User: The target is a type II toxin-antitoxin system RelE/ParE family toxin.

Target sequence: MPNVKWTNKAQKQLRNIDSGDIEHVYEEGNALKNFPNVKKDIKALKGKGRKYRLRVGNYRLIFAWVKGDPVIIQIQAVLRRTSRTY

Starting antibody Fv, numbered sequentially along each chain: VH: EVQLVESGAEVKKPGSSVKVSCKASGYTADVKSLHWVRQAPGQGLEWMGGILLEIGFAYYAQKFQGRVTITADESTSTAYMELSSLRSEDTAVYYCARLVTGVYYAFDVWGQGTTVTVSS VL: QSALTQPASVSGSLGQSVTISCTGTSSDVGDLKYVSWYQQHPGKAPNLMIYESNRGSGVSNRFSGSKSGNTASLTISGLQAEDEADYYCSSLAKKDLIVFGGGTKLTVL

Predicted complex (target, then binder):
């Protein structure tokens, strides 16, 4: 069963988003413990190995699938989507 | 069932700091974050900040940024709130609370409140 | 001054219904997302009554919430003496997670 880990960089980026979005983004990232068996807006990042992007509202979570026992889902970044697409 | 128990009342002088605790017990698997809401005498409720217990990630209301520090000990399901540079207007009851599970942004379990009195 | 405006007081007679309003006044709360209602008796912690369309644990079905545009309402039917308390609405906010209304004192006549 995968463990979800948040890098220090991802946590710093999470601190800088709107406070009203923090709990939701955190919960959505942690739901990746069921990856790949999740129904969420996920795309693989081309040429990046086992890296993916999860879309959460106006944000993108960049995560890696790290082999192990248990597997680690590592949240590496929390990025804001372009504001023009609101 | 979850219960939140806060530390006891405090009397402080202006310019000092206060640190209050909030311990969750019972079915603590449902306690993912703990928050502080304060209420000055005869006044309304005011959210101060919260912490994601698993990763020790704290975030704050704009009004309190720079004066409040929230920390946690996940192993005991306990959070701590420290408010510095106290003023008389910081006299209030300080409640800890948890959010309802799911995406509702509602506080369904509250501590009993910690009364902090700031006087010279 | 709050981004949520409530009347300072409302009153109603035993057995009647009252409605308490909560109106969003800024872009920080928008058209009110995730509205909740709390009851507070003197000297006690707030108690969650309504969150969106749900009642809090153990809360009577005499309490209901509704929302239209930027105004949410708490309706209490069949007023009882113990309903006399302060009532606060709250909403998800962009900047400060949760904003509370200023509170409404309900007097049961």
């Amino acid at each position: 069963m995968p463990n979800v880990k948040w890098t220090n960089k991802a946590q710093k980026q999470l601190r800088n988003i709107d406070s009203g979005d923090i709990e939701h983004v955190y919960e959505e990232g942690n739901a990746l413990k069921n990856f790949p068996n999740v129904k969420k807006d996920i795309k693989a990042l081309k040429g990046k190995g086992r890296k993916y992007r999860l879309r959460v509202g106006n944000y993108r979570l960049i995560f890696a699938w790290v082999k192990g026992d248990p597997v680690i889902i590592q949240i590496q970044a929390v990025l804001r989507r372009t504001s023009r697409t609101y | 069932e979850v219960q939140l128990v806060e530390s006891g009342a405090e009397v402080k002088k202006p310019g000092s700091s206060v640190k209050v605790s909030c311990k969750a017990s019972g079915y603590t698997a449902d306690v993912k974050s703990l928050h502080w809401v304060r209420q000055a005498p005869g006044q309304g409720l005011e959210w101060m900040g919260g912490i994601l217990l698993e990763i020790g990630f704290a975030y704050y209301a704009q009004k309190f940024q720079g004066r409040v520090t929230i920390t946690a000990d996940e192993s005991t399901s306990t959070a701590y709130m420290e408010l510095s540079s106290l003023r008389s207007e910081d006299t209030a009851v300080y409640y800890c609370a948890r959010l309802v599970t799911g995406v509702y942004y509602a506080f369904d379990v509250w501590g009993q409140g910690t009364t902090v009195t700031v006087s010279s | 001054q709050s981004a949520l405006t409530q009347p300072a007081s409302v009153s109603g007679s035993l057995g009647q219904s009252v409605t308490i309003s909560c109106t969003g006044t800024s872009s920080d709360v928008g058209d009110l997302k995730y509205v909740s209602w709390y009851q507070q008796h003197p000297g006690k912690a707030p108690n969650l009554m309504i969150y969106e369309s749900n009642r809090g644990s153990g809360v009577s079905n005499r309490f209901s919430g509704s929302k239209s545009g930027n105004t949410a309402s708490l309706t209490i039917s069949g007023l009882q003496a113990e309903d006399e308390a302060d009532y606060y609405c709250s909403s998800l906010a962009k900047k400060d997670l949760i904003v509370f209304g200023g509170g409404t004192k309900l007097t049961v006549l």

All structures and binding effects are computed estimates, untested by experiment.

What does VL K95Y do in the first trial?

Model: VL K95Y leaves predicted affinity about the same, so the starting design remains the parent. This CDR-L3 position makes a backbone hydrogen bond to target S19 with either residue, which may explain why the side chain matters little.

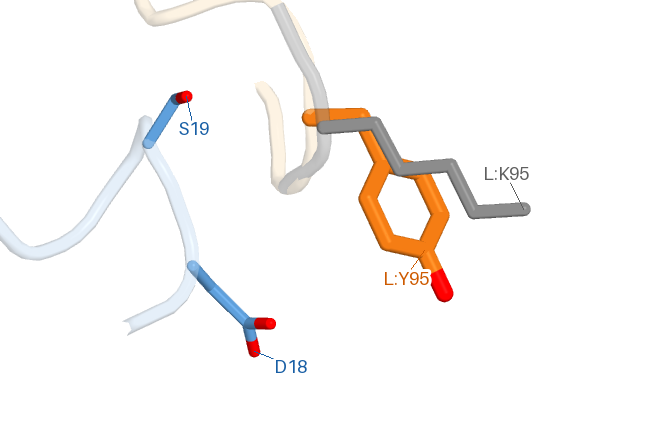
VL K95Y near target D18 and S19, with the old side chain gray, the new one orange and target residues blue. In every panel, a dashed line is a polar contact in that particular model; some don't hold up in repeat predictions, and the text doesn't count them.

User: What about VH Y59F with VH Y105V?

Model: The pair is expected to reduce affinity sharply and is dropped. In the parent, VH Y59 in CDR-H2 lies against target S19, I22 and E23 and hydrogen bonds to E23, while VH Y105 in CDR-H3 grazes target G20, E23 and H24. The variant cannot be placed reliably. Phenylalanine lacks tyrosine's hydrogen-bonding hydroxyl, but either substitution could be responsible.

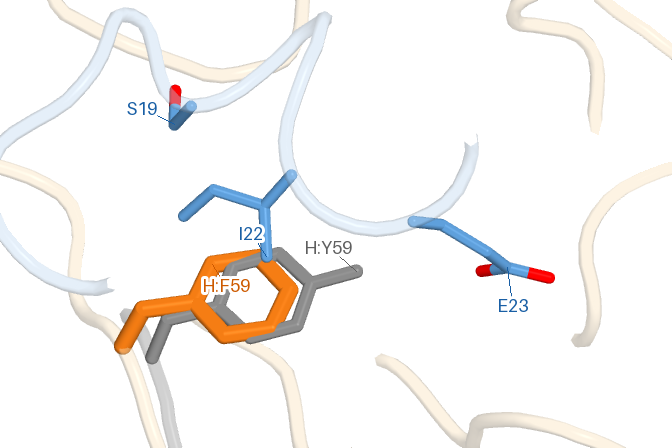
VH Y59F with target S19, I22 and E23.

User: And VH Y105F alone?

Model: The modelled interaction gets weaker with VH Y105F, so tyrosine stays. Its light contact with target G20, E23 and H24 gives way to an uncertain binding pose. The hydroxyl may suit these polar surroundings, though the parent's contacts do not show how.

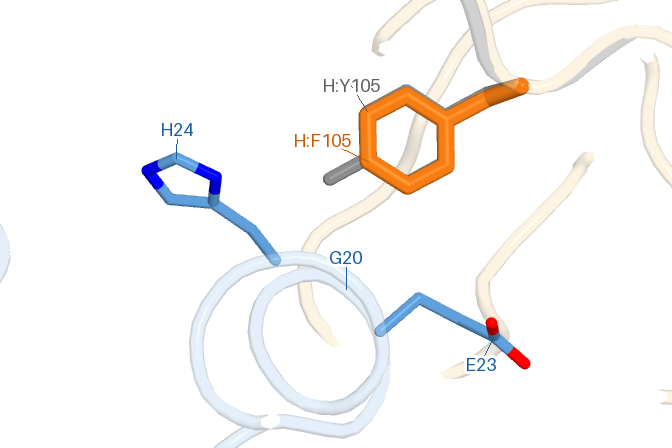
VH Y105F, overlaid on the parent's pose, with target G20, E23 and H24.

User: How does VL K94R fare?

Model: VL K94R is expected to enhance affinity and joins the parent. Lysine's backbone hydrogen bonds to that of target G20, whereas arginine only brushes target D18 and S19. A positive side chain could suit the acidic D18, but these sparse contacts do not explain the gain.

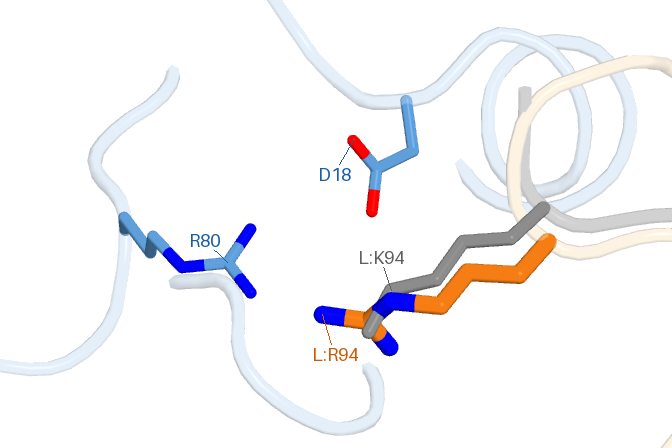
VL K94R with target D18 and R80.

User: What happens with VL I98L?

Model: Predicted binding is essentially unchanged, and VL I98L is not kept. Neither isomer touches the target consistently. Hydrogen bonds appear elsewhere, from VH E54 to target Y26 and between the backbones of VL R94 and target S19, without evident benefit.

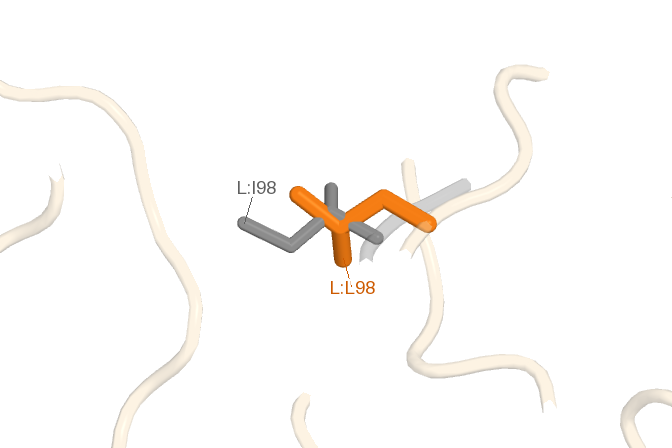
VL I98L, with no target residue near enough to draw.

User: What does VH K32I change?

Model: VH K32I is expected to bind about as well as the parent, which stays. Lysine has no stable target contact at this CDR-H1 position, while isoleucine rests against target Y26 and E27. VH Y105 also gains a hydrogen bond to the backbone of target E23, but VH Y59 loses its packing against target S19 and I22. These changes may cancel out.

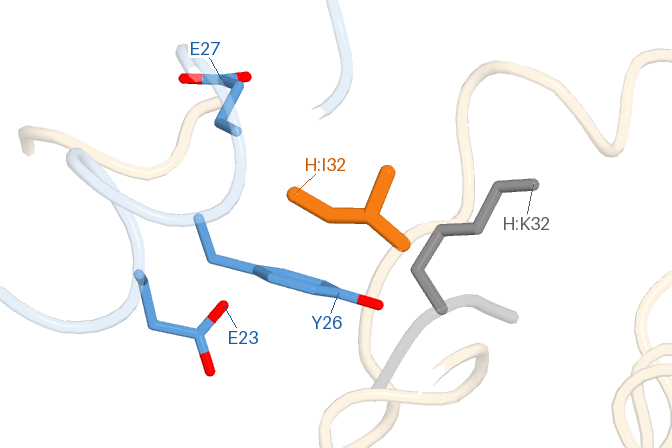
VH K32I with target E23, Y26 and E27.

User: And the trial of VH F57M?

Model: The modelled interaction gets stronger, and VH F57M is carried forward. Methionine covers the same target residues as phenylalanine: L14, R15 and I22. Its flexible, nonpolar chain may fit this helical surface better than a rigid ring. A hydrogen bond also forms between the backbones of VL R94 and target S19.

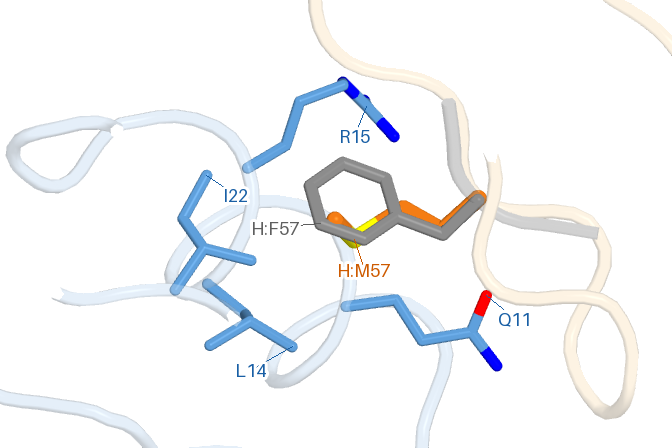
VH F57M with target Q11, L14, R15 and I22.

User: What about VH L52W together with VH Y59F?

Model: This variant is expected to be a much weaker binder and is set aside. The parent's VH L52 sits against target Y26, and VH Y59 hydrogen bonds to target E23, but the variant has no dependable pose. Tryptophan may crowd the site, the missing hydroxyl may cost a polar anchor, or both.

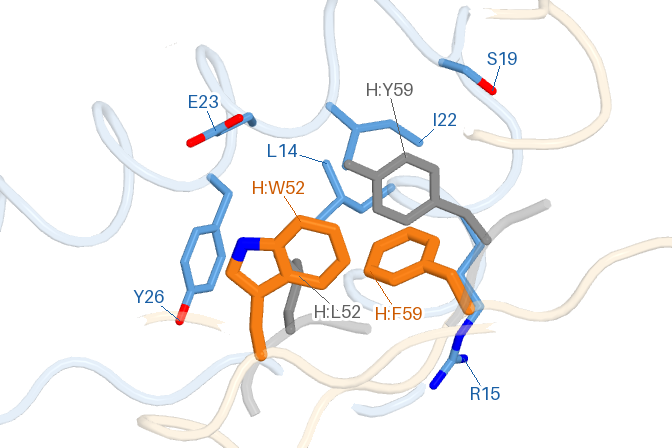
VH L52W and Y59F with target residues including I22, E23 and Y26.

User: How do VH L52R and VH M57Y do together?

Model: They are expected to reduce affinity greatly, so neither is kept. VH L52 against target Y26 and VH M57 against target L14, R15 and I22 give the parent nonpolar packing, while the variant's placement is uncertain. Added charge or a bulky ring could disturb that packing, but this trial cannot separate them.

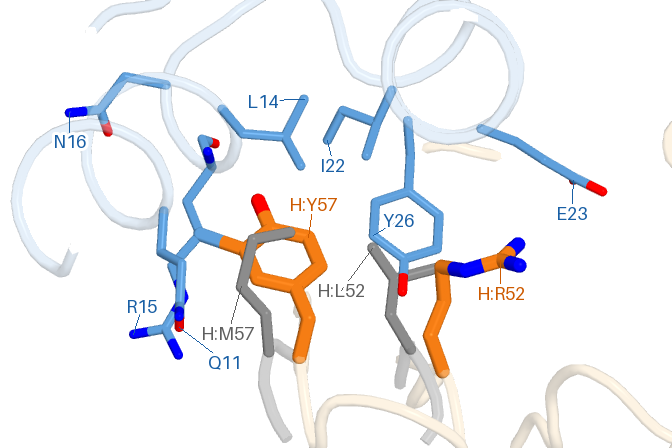
VH L52R and M57Y with target residues including L14, R15, I22 and Y26.

User: What comes of VH Y59L with VL R94Q?

Model: The modelled interaction gets weaker, and the parent stands. Leucine at VH 59 still reaches target I22 but loses S19 and E23, including the hydrogen bond. In the current parent, VL R94 forms a salt bridge with target D18 and backbone hydrogen bonds with S19 and G20; neutral glutamine retains only a backbone bond to S19. VL K95 also loses its bond to target S19. New backbone hydrogen bonds linking VH K32 and E54 to target Y26 apparently fail to compensate, though neither substitution can be singled out.

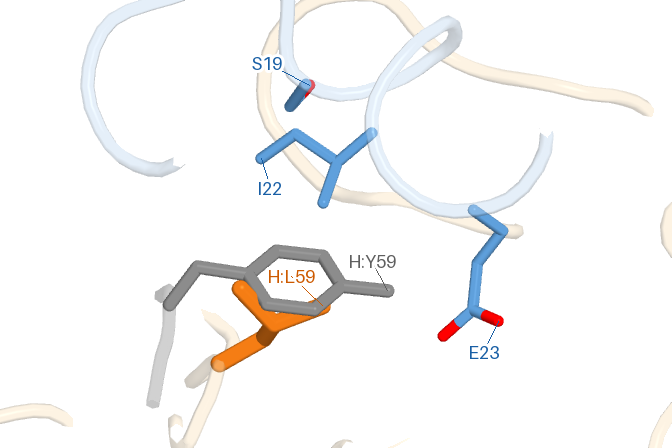
VH Y59L with target S19, I22 and E23.

User: What is the effect of VH S33G?

Model: VH S33G makes the modelled interaction far weaker, so serine stays. This CDR-H1 residue hydrogen bonds to target E23, and with glycine no reliable pose emerges. Glycine removes the hydroxyl and may also loosen the loop.

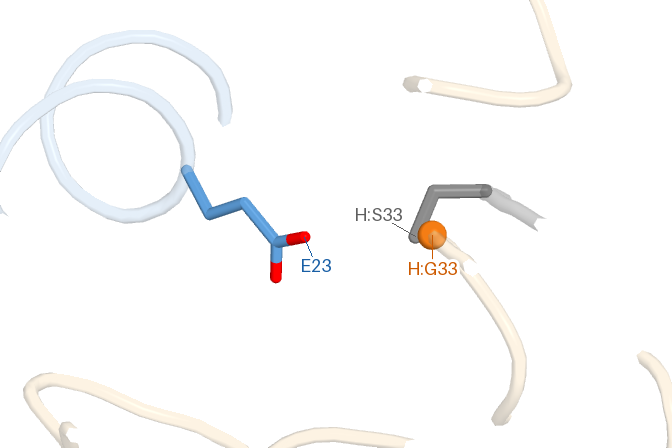
VH S33G with target E23.

User: And VL R94Y?

Model: VL R94Y is expected to give a weaker binder and is not adopted. Tyrosine leans against target R84, giving up the salt bridge to target D18 and the backbone bonds with S19 and G20. The new packing seems a poor exchange for that polar grip.

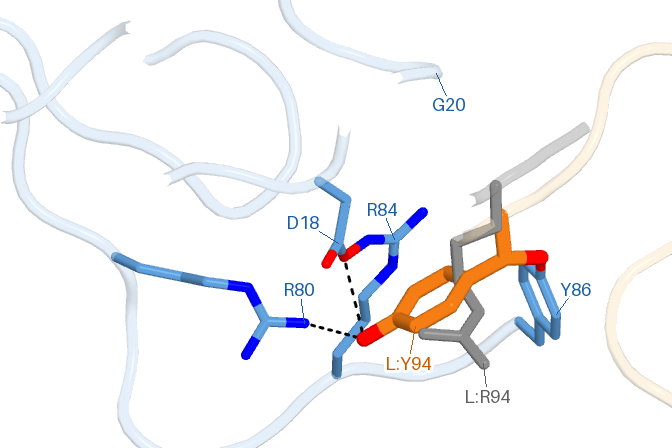
VL R94Y with target D18, G20, R80, R84 and Y86.

User: How about VH Y59Q?

Model: Predicted affinity falls steeply with VH Y59Q, so the parent is retained. Tyrosine spans target S19, I22 and E23, whereas the glutamine variant cannot be positioned with confidence. Glutamine can also hydrogen bond, which suggests that the ring's reach and packing matter as well as polarity.

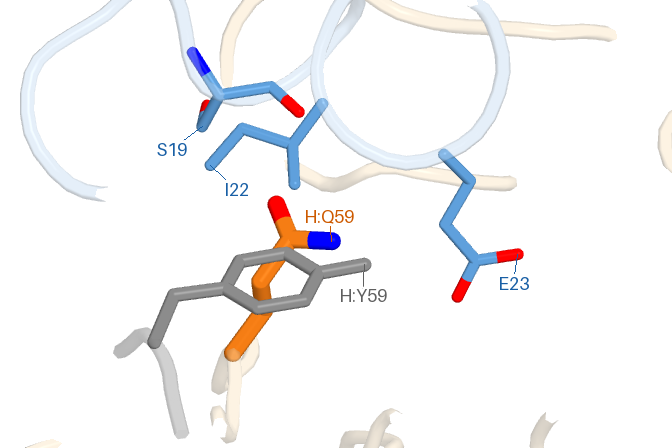
VH Y59Q with target S19, I22 and E23.

User: What does VH M57H do?

Model: The modelled interaction gets much weaker with VH M57H, and methionine stays. Its packing against target L14, R15 and I22 is replaced by an ill-defined pose. Since phenylalanine is accommodated here, histidine's polarity is a likelier problem than simply having a ring.

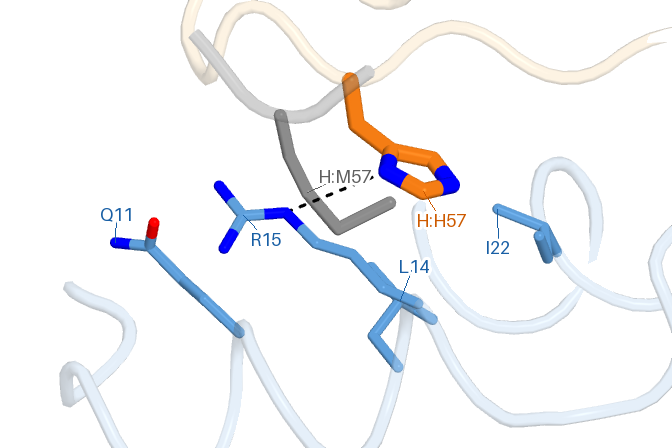
VH M57H with target Q11, L14, R15 and I22.

User: What about VL R94K with VL L97A?

Model: Together they are expected to enhance affinity, and this variant becomes the parent. The restored VL K94 loses the salt bridge to target D18 but keeps the backbone bonds with S19 and G20. At VL 97, leucine's contact with target G20 becomes alanine's contact with S19. A smaller side chain may help CDR-L3 settle, especially as arginine was favored over lysine earlier, but no trial isolates VL L97A.

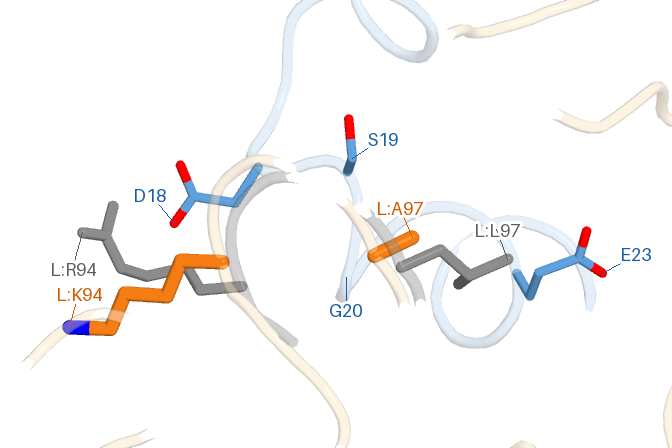
VL R94K and L97A with target D18, S19, G20 and E23.

User: How does VH K32I fare in this parent?

Model: VH K32I again leaves expected affinity about level and is not kept. Isoleucine meets target Y26 where lysine has no lasting contact, so an added contact need not strengthen predicted binding.

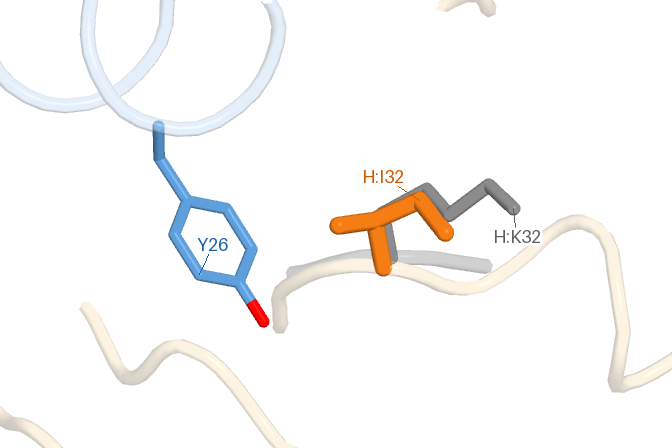
VH K32I with target Y26.

User: Which design is best overall, and what does this target want?

Model: The best is the parent formed by VL R94K and L97A. It differs from the start only by VH F57M and VL L97A, has a confidently modelled interface and is expected to be a much stronger binder.

Final sequence: VH: EVQLVESGAEVKKPGSSVKVSCKASGYTADVKSLHWVRQAPGQGLEWMGGILLEIGMAYYAQKFQGRVTITADESTSTAYMELSSLRSEDTAVYYCARLVTGVYYAFDVWGQGTTVTVSS VL: QSALTQPASVSGSLGQSVTISCTGTSSDVGDLKYVSWYQQHPGKAPNLMIYESNRGSGVSNRFSGSKSGNTASLTISGLQAEDEADYYCSSLAKKDAIVFGGGTKLTVL

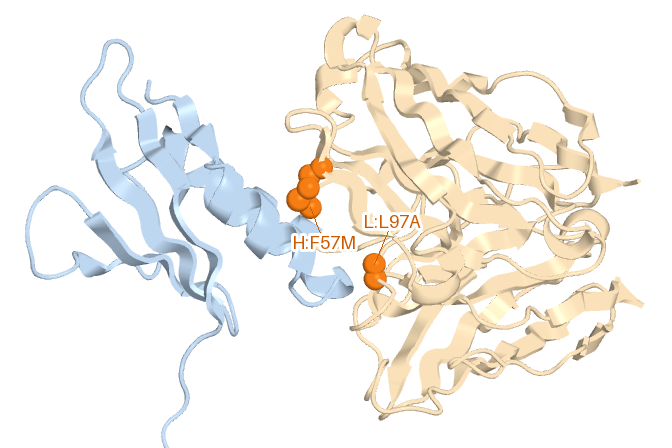
The final complex, with the target pale blue, the binder pale orange and side chains that differ from the start as orange spheres.

The predictions favor hydrogen-bond donors around the acidic target E23: VH S33, H35 and Y59, with VH L99 and Y105 packed alongside. VH V103 contacts neighboring target H24, whose backbone hydrogen bonds with VH Y105.

They also favor nonpolar side chains against the target's helices: flexible VH M57 on target L14, R15 and I22, and VH L52 and I55 on target Y26, where VH E54 adds a hydrogen bond. VL 93 to 95 hold target S19 and G20 through backbone hydrogen bonds. Lysine or arginine suits VL 94, with the best prediction pairing lysine there with alanine at VL 97.

The predictions argue against glycine at VH 33, histidine at VH 57, glutamine at VH 59, phenylalanine at VH 105 and tyrosine at VL 94. Other replacements of VH Y59, and bulky or charged residues at VH 52, also look unfavorable, though that evidence comes only from paired substitutions.